The target is a HAD family hydrolase from Streptomyces.

Target sequence: MLFDFDGPVCRLFAGVGAPAVAAAIAERLSGRLEHGALRPKGKAAGDPLALLLAAWKQGESKAVVKEAESTLTAQEIRAATSAHSTAYANSLILALSAAGFRLAVTTNNSPKAVAAYLRREGLDGCFGEHIHGRTADLALLKPHPHCLERALDSTGSSPAETLMIGDSPADWIAADAIGVSFLGYAPDGAKVAQLADAGVKDIVRSLEPLYDAVGSGLRAE

Starting minibinder sequence: MRFDDDDDDFLRFNERFFFNLIDVFFDDDDDDDDDDLIVLDLLYKVLFPHGDKEVEEEFKEKKKKKK

Folding the sequences together gives this model.
Amino acid sequence: MLFDFDGPVCRLFAGVGAPAVAAAIAERLSGRLEHGALRPKGKAAGDPLALLLAAWKQGESKAVVKEAESTLTAQEIRAATSAHSTAYANSLILALSAAGFRLAVTTNNSPKAVAAYLRREGLDGCFGEHIHGRTADLALLKPHPHCLERALDSTGSSPAETLMIGDSPADWIAADAIGVSFLGYAPDGAKVAQLADAGVKDIVRSLEPLYDAVGSGLRAE
Amino acid sequence: MRFDDDDDDFLRFNERFFFNLIDVFFDDDDDDDDDDLIVLDLLYKVLFPHGDKEVEEEFKEKKKKKK
């Protein structure tokens, strides 16, 4: 099982809000941008990752991009201390581990923030070393399948025996590119529409059905 | 060595796991949710990447008998 982090596992920015993190990045870069104000795509002003990608895409220096990435990592670690767990996620992860499923995190967030959160929740033993997050090479972020490929390699798993749980089109595109089965997690109608528009066929609004199924499979006679 | 014996034991475990799952799901009068079927279909696919005729036939038969 491959888990995206922000969404299926937790709401990373539930306490430290995403707009505050974006503002911290913008402030840190103030007066250092060579190519004008950051113009991230989409809902840009409140999305910290979009600001990092905008700095990278508009050709800012390696030093500026590294500072943006380091600021985002520090803020993600801070946000992990106040993140709210997704309903059924902890129970599902424990049940999957008990059933002998190999688990990994595949995320565009810093692996340091993931590790901090999993330790806080007592789930780090379920994932072990299989935390595959953002690297220095931003071209490798999802929808590129690189973090999924790392997870398959580290767990010794084939694509055909692997299911990814994700909440974004980027997760779906990455999984589809390498033949990994995908379950879309969409707790609201806007997310359902977003994933359906991207071509996702298997969408759940809660992790409860998967948690119940894994629990039923564990029953001994 | 481990390949031969472990593969057989692994397949038997996955079959028992999935049979338990479909027995519980199809015995529960309240559980006709499409999300449950999505999950069952995906779990079959990843547990049996090369297929399993006995499991597939039982799963299909239970789906057809659903009231």
């Amino acid at each position: 099982m491959l888990f995206d982090f922000d969404g299926p596992v937790c709401r990373l920015f539930a306490g430290v809000g995403a707009p505050a993190v974006a503002a911290a990045i913008a402030e840190r870069l103030s007066g250092r941008l060579e190519h004008g104000a950051l113009r991230p795509k989409g809902k840009a002003a409140g999305d910290p990752l979009a600001l990092l990608l905008a700095a990278w895409k508009q050709g800012e220096s390696k030093a500026v991009v590294k500072e943006a990435e380091s600021t985002l990592t520090a803020q993600e670690i801070r946000a992990a201390t106040s993140a709210h767990s997704t309903a059924y996620a902890n129970s599902l992860i424990l049940a999957l581990s008990a059933a002998g499923f190999r688990l990994a995190v595949t995320t565009n967030n810093s692996p340091k923030a993931v590790a901090a959160y999993l330790r806080r929740e007592g789930l780090d033993g379920c994932f072990g070393e299989h935390i595959h997050g953002r690297t220095a090479d931003l071209a490798l972020l999802k929808p590129h399948p690189h973090c999924l490929e790392r997870a398959l390699d580290s767990t010794g798993s084939s694509p055909a025996e692997t299911l990814m749980i994700g909440d974004s089109p980027a997760d779906w595109i990455a999984a589809d590119a390498i033949g990994v089965s995908f379950l879309g997690y969409a707790p609201d109608g806007a997310k359902v529409a977003q994933l359906a528009d991207a071509g996702v066929k298997d969408i759940v609004r809660s992790l409860e059905p998967l948690y119940d199924a894994v629990g039923s499979g564990l029953r001994a006679e | 060595m481990r390949f031969d014996d472990d593969d057989d034991d692994f397949l038997r475990f996955n079959e028992r796991f999935f049979f338990n799952l479909i027995d519980v799901f199809f015995d529960d009068d309240d559980d006709d949710d499409d999300d449950d079927l999505i999950v069952l279909d995906l779990l079959y696919k990843v547990l049996f990447p090369h297929g399993d005729k006995e499991v597939e036939e039982e799963f299909k038969e239970k789906k057809k008998k659903k009231k």

Every structure and outcome here comes from computed predictions of the interface, not from binding measurements.

Trial 1. What follows from the binder edits Leu21Tyr, Val46Ser, Leu47Ala and Pro49Trp? Leu21 rests on target Ala213, Val46 on target Glu161, Thr162 and Leu163, and Pro49 on target Ala160, while Leu47 grazes target Phe101.

Result: Predicted binding is far weaker, and no reliable complex emerges. Lost nonpolar packing at 46 and 47 or crowding by the new rings could be responsible.

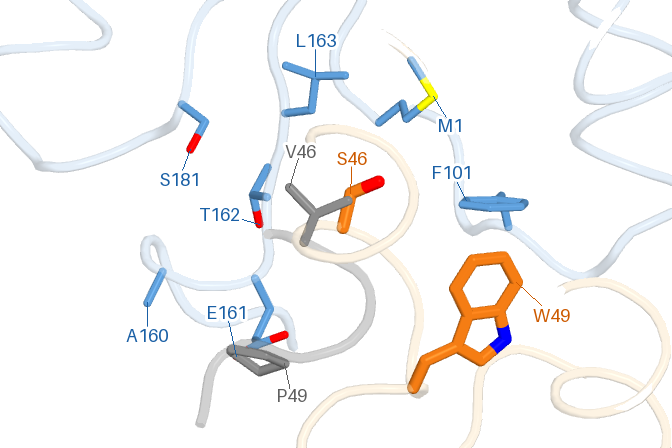
Val46Ser and Pro49Trp near target Ala160 to Leu163, with old side chains gray, new ones orange and target residues blue. The close-ups each come from a single predicted structure, whose polar contacts are dashed; only those that persist from model to model count as bonds in the text.

Trial 2. Binder Leu21, in the first helix, lies against target Ala213. What does Leu21Ile do?

Result: The edit is predicted to improve binding and enters the parent sequence, the best design so far. Ile21 keeps target Ala213 and adds Ser216 and Gly217, so branching closer to the backbone probably fits this target helix better. Elsewhere, binder Asp4 gains a salt bridge to target Arg102, and binder Phe17 reaches target Ala99.

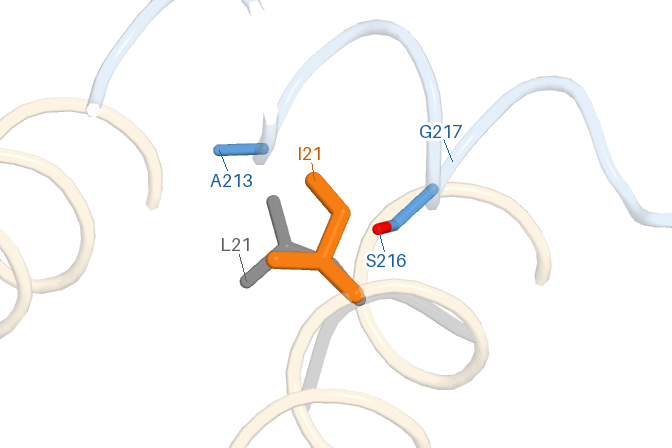
Leu21Ile beside target Ala213, Ser216 and Gly217.

Trial 3. How do Asp5Glu, Asn20Asp, Ile21Leu and Leu42Phe fare together? Binder Asp5 has no lasting contact, Asn20 hydrogen-bonds to the backbone of target Gly217, and Ile21 meets target Ala213, Ser216 and Gly217. In the second helix, Leu42 sits against target Leu163, Leu183 and Asp202.

Result: They are predicted to impair binding severely, leaving the binder's placement uncertain. Beyond undoing the previous edit, they remove the side-chain hydrogen-bond donor at 20 and may overfill the space at 42.

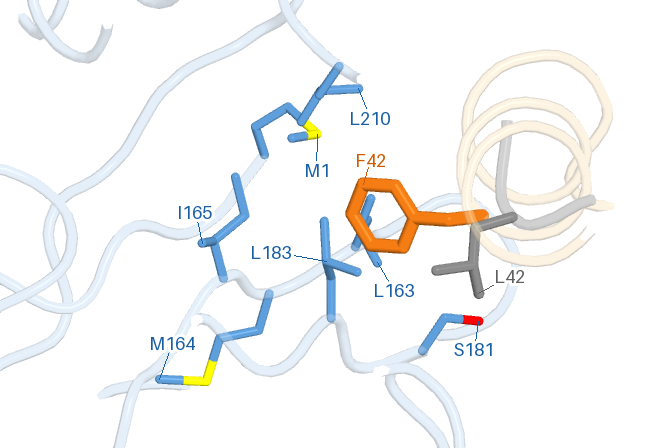
Leu42Phe, overlaid on the parent's pose, near target Leu163, Leu183 and Leu210.

Trial 4. Binder Phe3, in the N-terminal loop, only brushes target Arg102. Does Phe3Leu matter?

Result: Predicted binding is essentially unchanged, and the parent sequence stays. Leu3 finds no stable partner, and the ring seems to have contributed little.

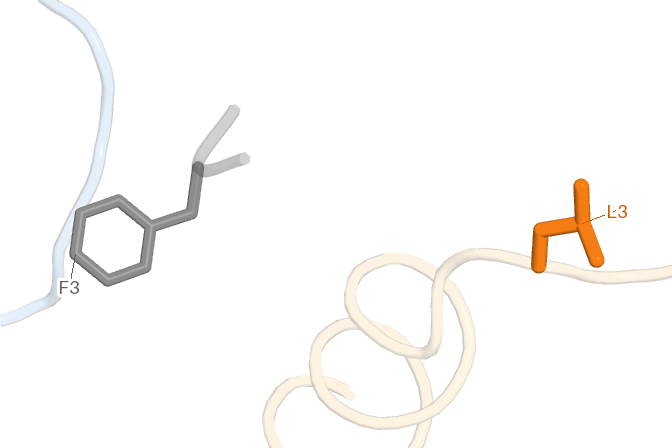
Phe3Leu, with the parent overlaid on the new pose and no target residue close enough to draw.

Trial 5. What is the effect of Asp33Thr, at a binder loop position with no persistent target contact?

Result: Predicted binding holds level, so the edit is not kept. Thr33 also stays off the target. Binder Asn20 gains a hydrogen bond to the backbone of target Arg219, while binder Asp4 loses its salt bridge.

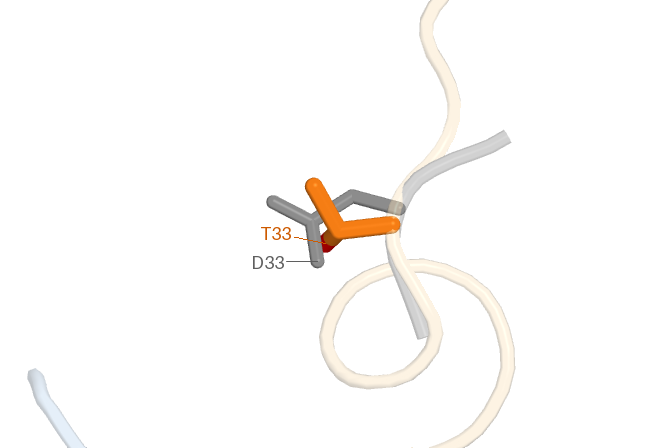
Asp33Thr, with no target residue in drawing range.

Trial 6. What happens with Met1Leu, Phe17Thr, Ile21Ser and Ile38Thr? Binder Met1 touches the target's own Met1 and Thr162. Phe17 nestles among target Ala99, Phe101, Val214, Gly217 and Leu218, Ile21 covers target Ala213, Ser216 and Gly217, and Ile38 meets target Asp202.

Result: Predicted binding is much weaker, with no dependable bound structure. Small polar groups replace hydrophobic side chains on both helices, which probably strips away packing, though no single edit can be blamed.

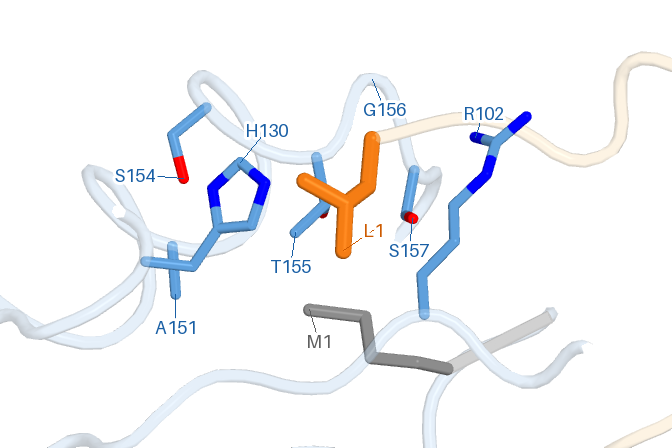
Met1Leu, overlaid on the parent's pose, near target Arg102, Ser154 and Thr155.

Trial 7. Binder Val24 touches target Ser216 and Val39 lies on target Pro209 and Leu210, while binder Asp23 and Phe26 lack regular contacts. What comes of Asp23Asn, Val24Ala, Phe26Tyr and Val39Ser?

Result: The set is predicted to impair binding greatly, and the binder cannot be placed with confidence. The valine edits are the likelier causes, since alanine offers less surface and serine brings a hydroxyl to a nonpolar patch.

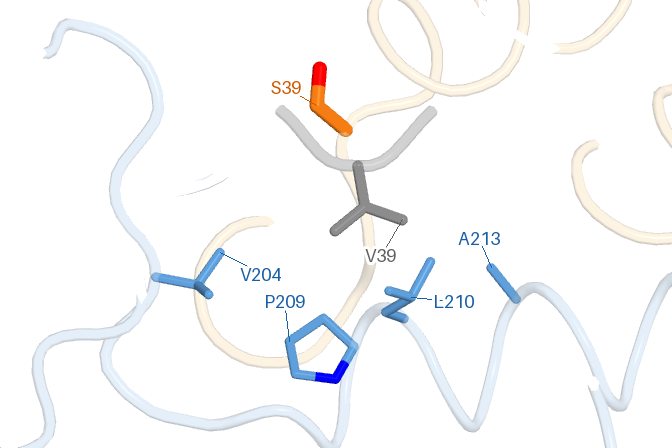
Val39Ser, overlaid on the parent's pose, near target Pro209 and Leu210.

Trial 8. How does Val39Leu alone fare, where the binder's valine meets target Pro209 and Leu210?

Result: Predicted binding is far weaker, and no trustworthy pose remains. Leucine is also hydrophobic but reaches farther, which suggests a tight site suited to valine's compact shape.

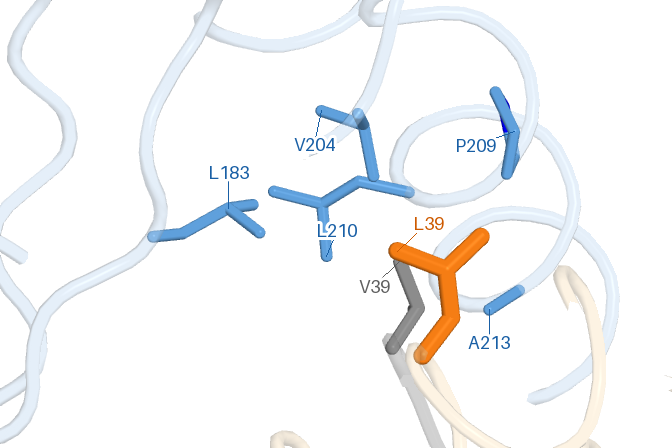
Val39Leu, overlaid on the parent's pose, near target Val204, Pro209 and Leu210.

Trial 9. What do Phe13Tyr, Phe19Leu, Asp32Val and Val46Ile do together? Binder Phe13 skims target Ala99, Val46 rests on target Glu161, Thr162 and Leu163, and binder Phe19 and Asp32 have no consistent partners.

Result: Predicted binding is stronger, and all four edits join the parent sequence. Tyr13 hydrogen-bonds to the backbone of target Ala99, presumably through its new hydroxyl. Ile46 keeps valine's partners and may fill the space more fully. Leu19 and Val32 stay off the target, and binder Asp4 loses its salt bridge. Positions 13 and 46 are plausible sources of the gain, but neither edit is tested alone.

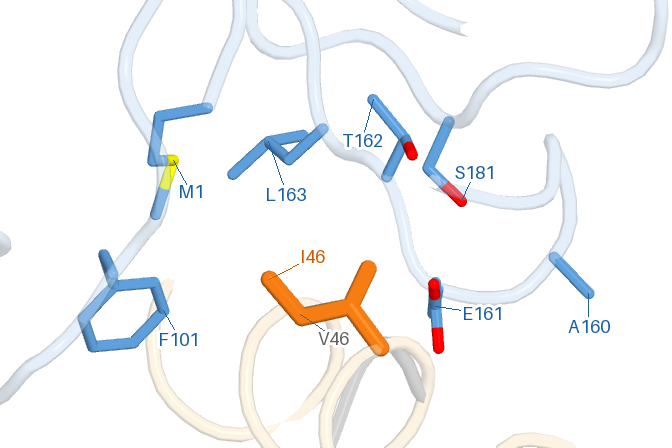
Val46Ile beside target Glu161, Thr162 and Leu163.

Trial 10. What follows from Met1His, Phe25Tyr, Leu42Arg and Leu47Phe? Binder Met1 now has no lasting contact. Phe25 lies on target Asp212 and Ala213, Leu42 on target Leu163, Leu183 and Asp202, and Leu47 on target Phe101.

Result: These edits are predicted to impair binding sharply, giving no reliable complex. Burying arginine's charge against the target's leucines is probably costly even with Asp202 nearby, although the other edits may contribute.

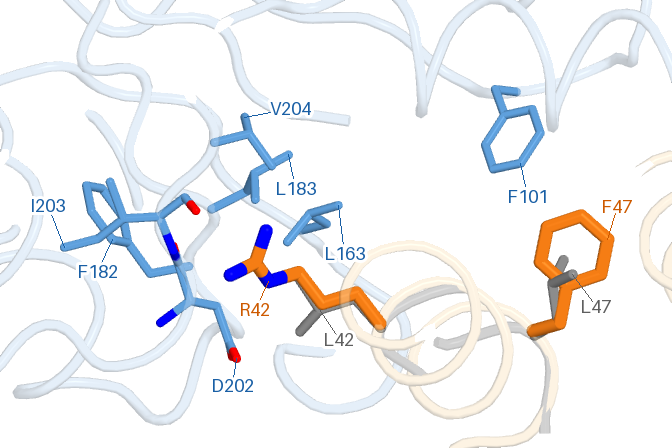
Leu42Arg and Leu47Phe, overlaid on the parent's pose, near target Phe101, Leu163, Leu183 and Asp202.

Trial 11. Binder Phe3 now leans on target Gly100. What does Phe3Ile change?

Result: Predicted binding is about the same, and the edit is dropped. Ile3 makes no sustained contact, so the touch on target Gly100 appears dispensable.

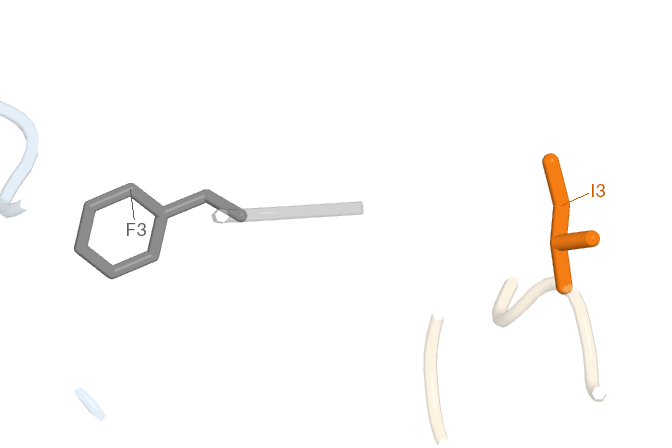
Phe3Ile, with the parent overlaid on the new pose and no target residue near enough to show.

Trial 12. How does Ile46Gly affect the binder, whose isoleucine covers target Glu161, Thr162 and Leu163?

Result: Predicted binding becomes far weaker, with no convincing bound arrangement. Glycine removes the side chain and tends to destabilize helices, and either effect could explain the loss. A need for nonpolar bulk would also fit the outcome of the set containing Val46Ser.

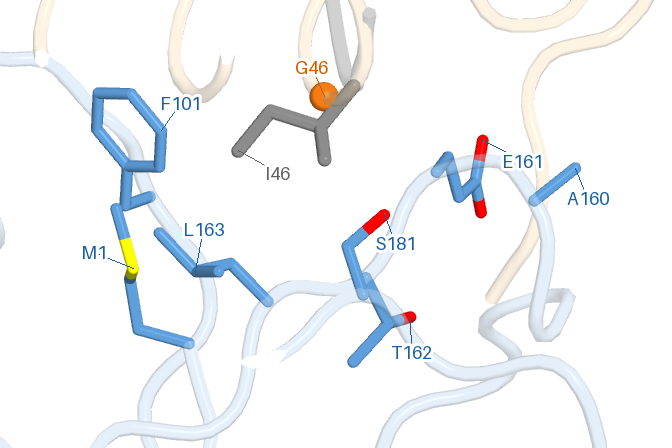
Ile46Gly, overlaid on the parent's pose, near target Glu161, Thr162 and Leu163.

Trial 13. What does Phe3Leu do in the current parent sequence, where the binder's ring contacts target Gly100?

Result: There is no appreciable change in predicted binding, and Phe3 stays. Leu3 only grazes target Glu161, again suggesting that this loop position carries little of the interface.

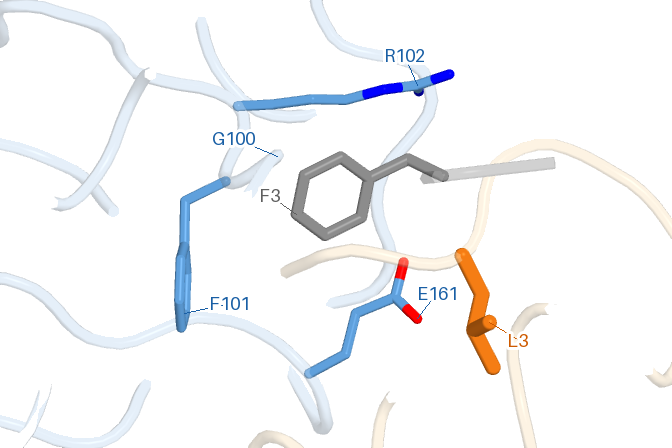
Phe3Leu near target Gly100, Arg102 and Glu161.

Trial 14. Binder Phe25, in the first helix, sits against target Asp212 and Ala213. What is the effect of Phe25Ile?

Result: Predicted binding is comparable, and the edit is not adopted. Ile25 just brushes target Ser216. Binder Ile21 loses target Ser216 and binder Phe3 loses target Gly100, while binder Asp35 gains target Pro209. The ring seems nonessential, perhaps because the interface adjusts around its loss.

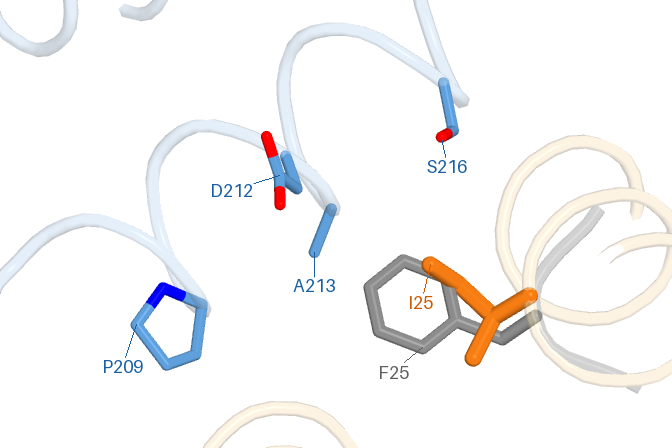
Phe25Ile near target Asp212, Ala213 and Ser216.

Trial 15. How do Phe3Ser, Arg16Lys, Ile21Val and Ile38Tyr fare? Binder Phe3 meets target Gly100, Arg16 lightly touches target Glu221, Ile21 lies on target Ala213, Ser216 and Gly217, and Ile38 on target Asp202.

Result: The combination is predicted to impair binding heavily, and no credible pose is found. Valine may fall short at 21, or tyrosine may crowd the site at 38, but the effects cannot be separated.

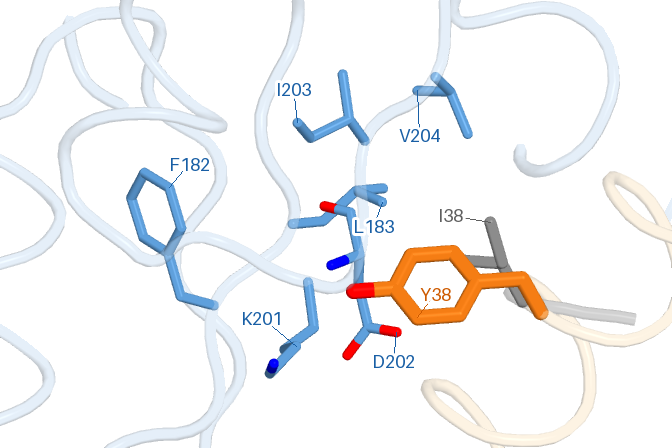
Ile38Tyr, overlaid on the parent's pose, near target Leu183, Asp202 and Val204.

Trial 16. Does Asp5Pro matter, at a binder loop position without a stable target partner?

Result: Predicted binding stays much the same, and the parent sequence is retained. Pro5 likewise has no steady partner, which probably explains the tolerance. Binder Phe3 loses target Gly100 at no evident cost.

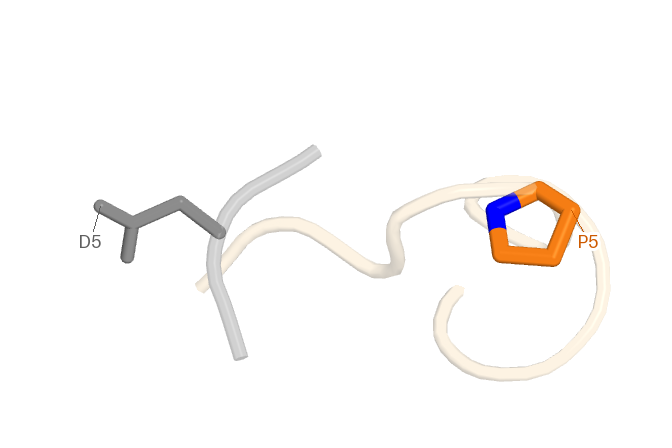
Asp5Pro, with the parent overlaid on the new pose and no target residue close enough to draw.

The best design comes from trial 9 and carries Phe13Tyr, Phe19Leu, Leu21Ile, Asp32Val and Val46Ile. Its predicted binding is far stronger than that of the starting design, and its interface is modelled with confidence.

Final sequence: MRFDDDDDDFLRYNERFFLNIIDVFFDDDDDVDDDDLIVLDLLYKILFPHGDKEVEEEFKEKKKKKK

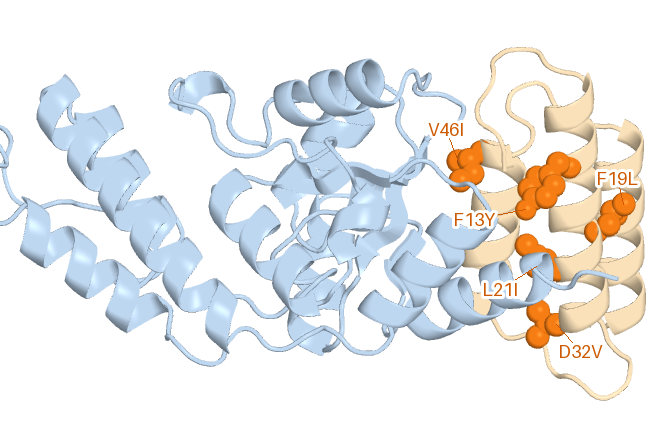
The whole final complex, with the target pale blue, the binder pale orange and side chains that differ from the start as orange spheres.

For this target, the predictions favor two binder helices bearing closely fitted hydrophobic side chains. On the first, Phe17 lies against target Ala99, Phe101, Val214 and Gly217, and isoleucine is preferred to leucine at 21, against target Ala213, Ser216 and Gly217. Binder Tyr13 and Asn20 add hydrogen bonds to the target backbone, though their separate value is untested. On the second helix, the predictions favor compact valine at 39, against target Pro209 and Leu210, and isoleucine or valine at 46, against target Glu161 to Leu163. Binder Ile38, Leu42, Leu43 and Leu47 complete this face.

The clearest things to avoid are leucine at 39 and glycine at 46. Combined edits also argue, less directly, against putting polar, charged or bulkier aromatic side chains into the hydrophobic face. The single edits at binder loop positions 3, 5 and 33, and isoleucine at 25, make little predicted difference.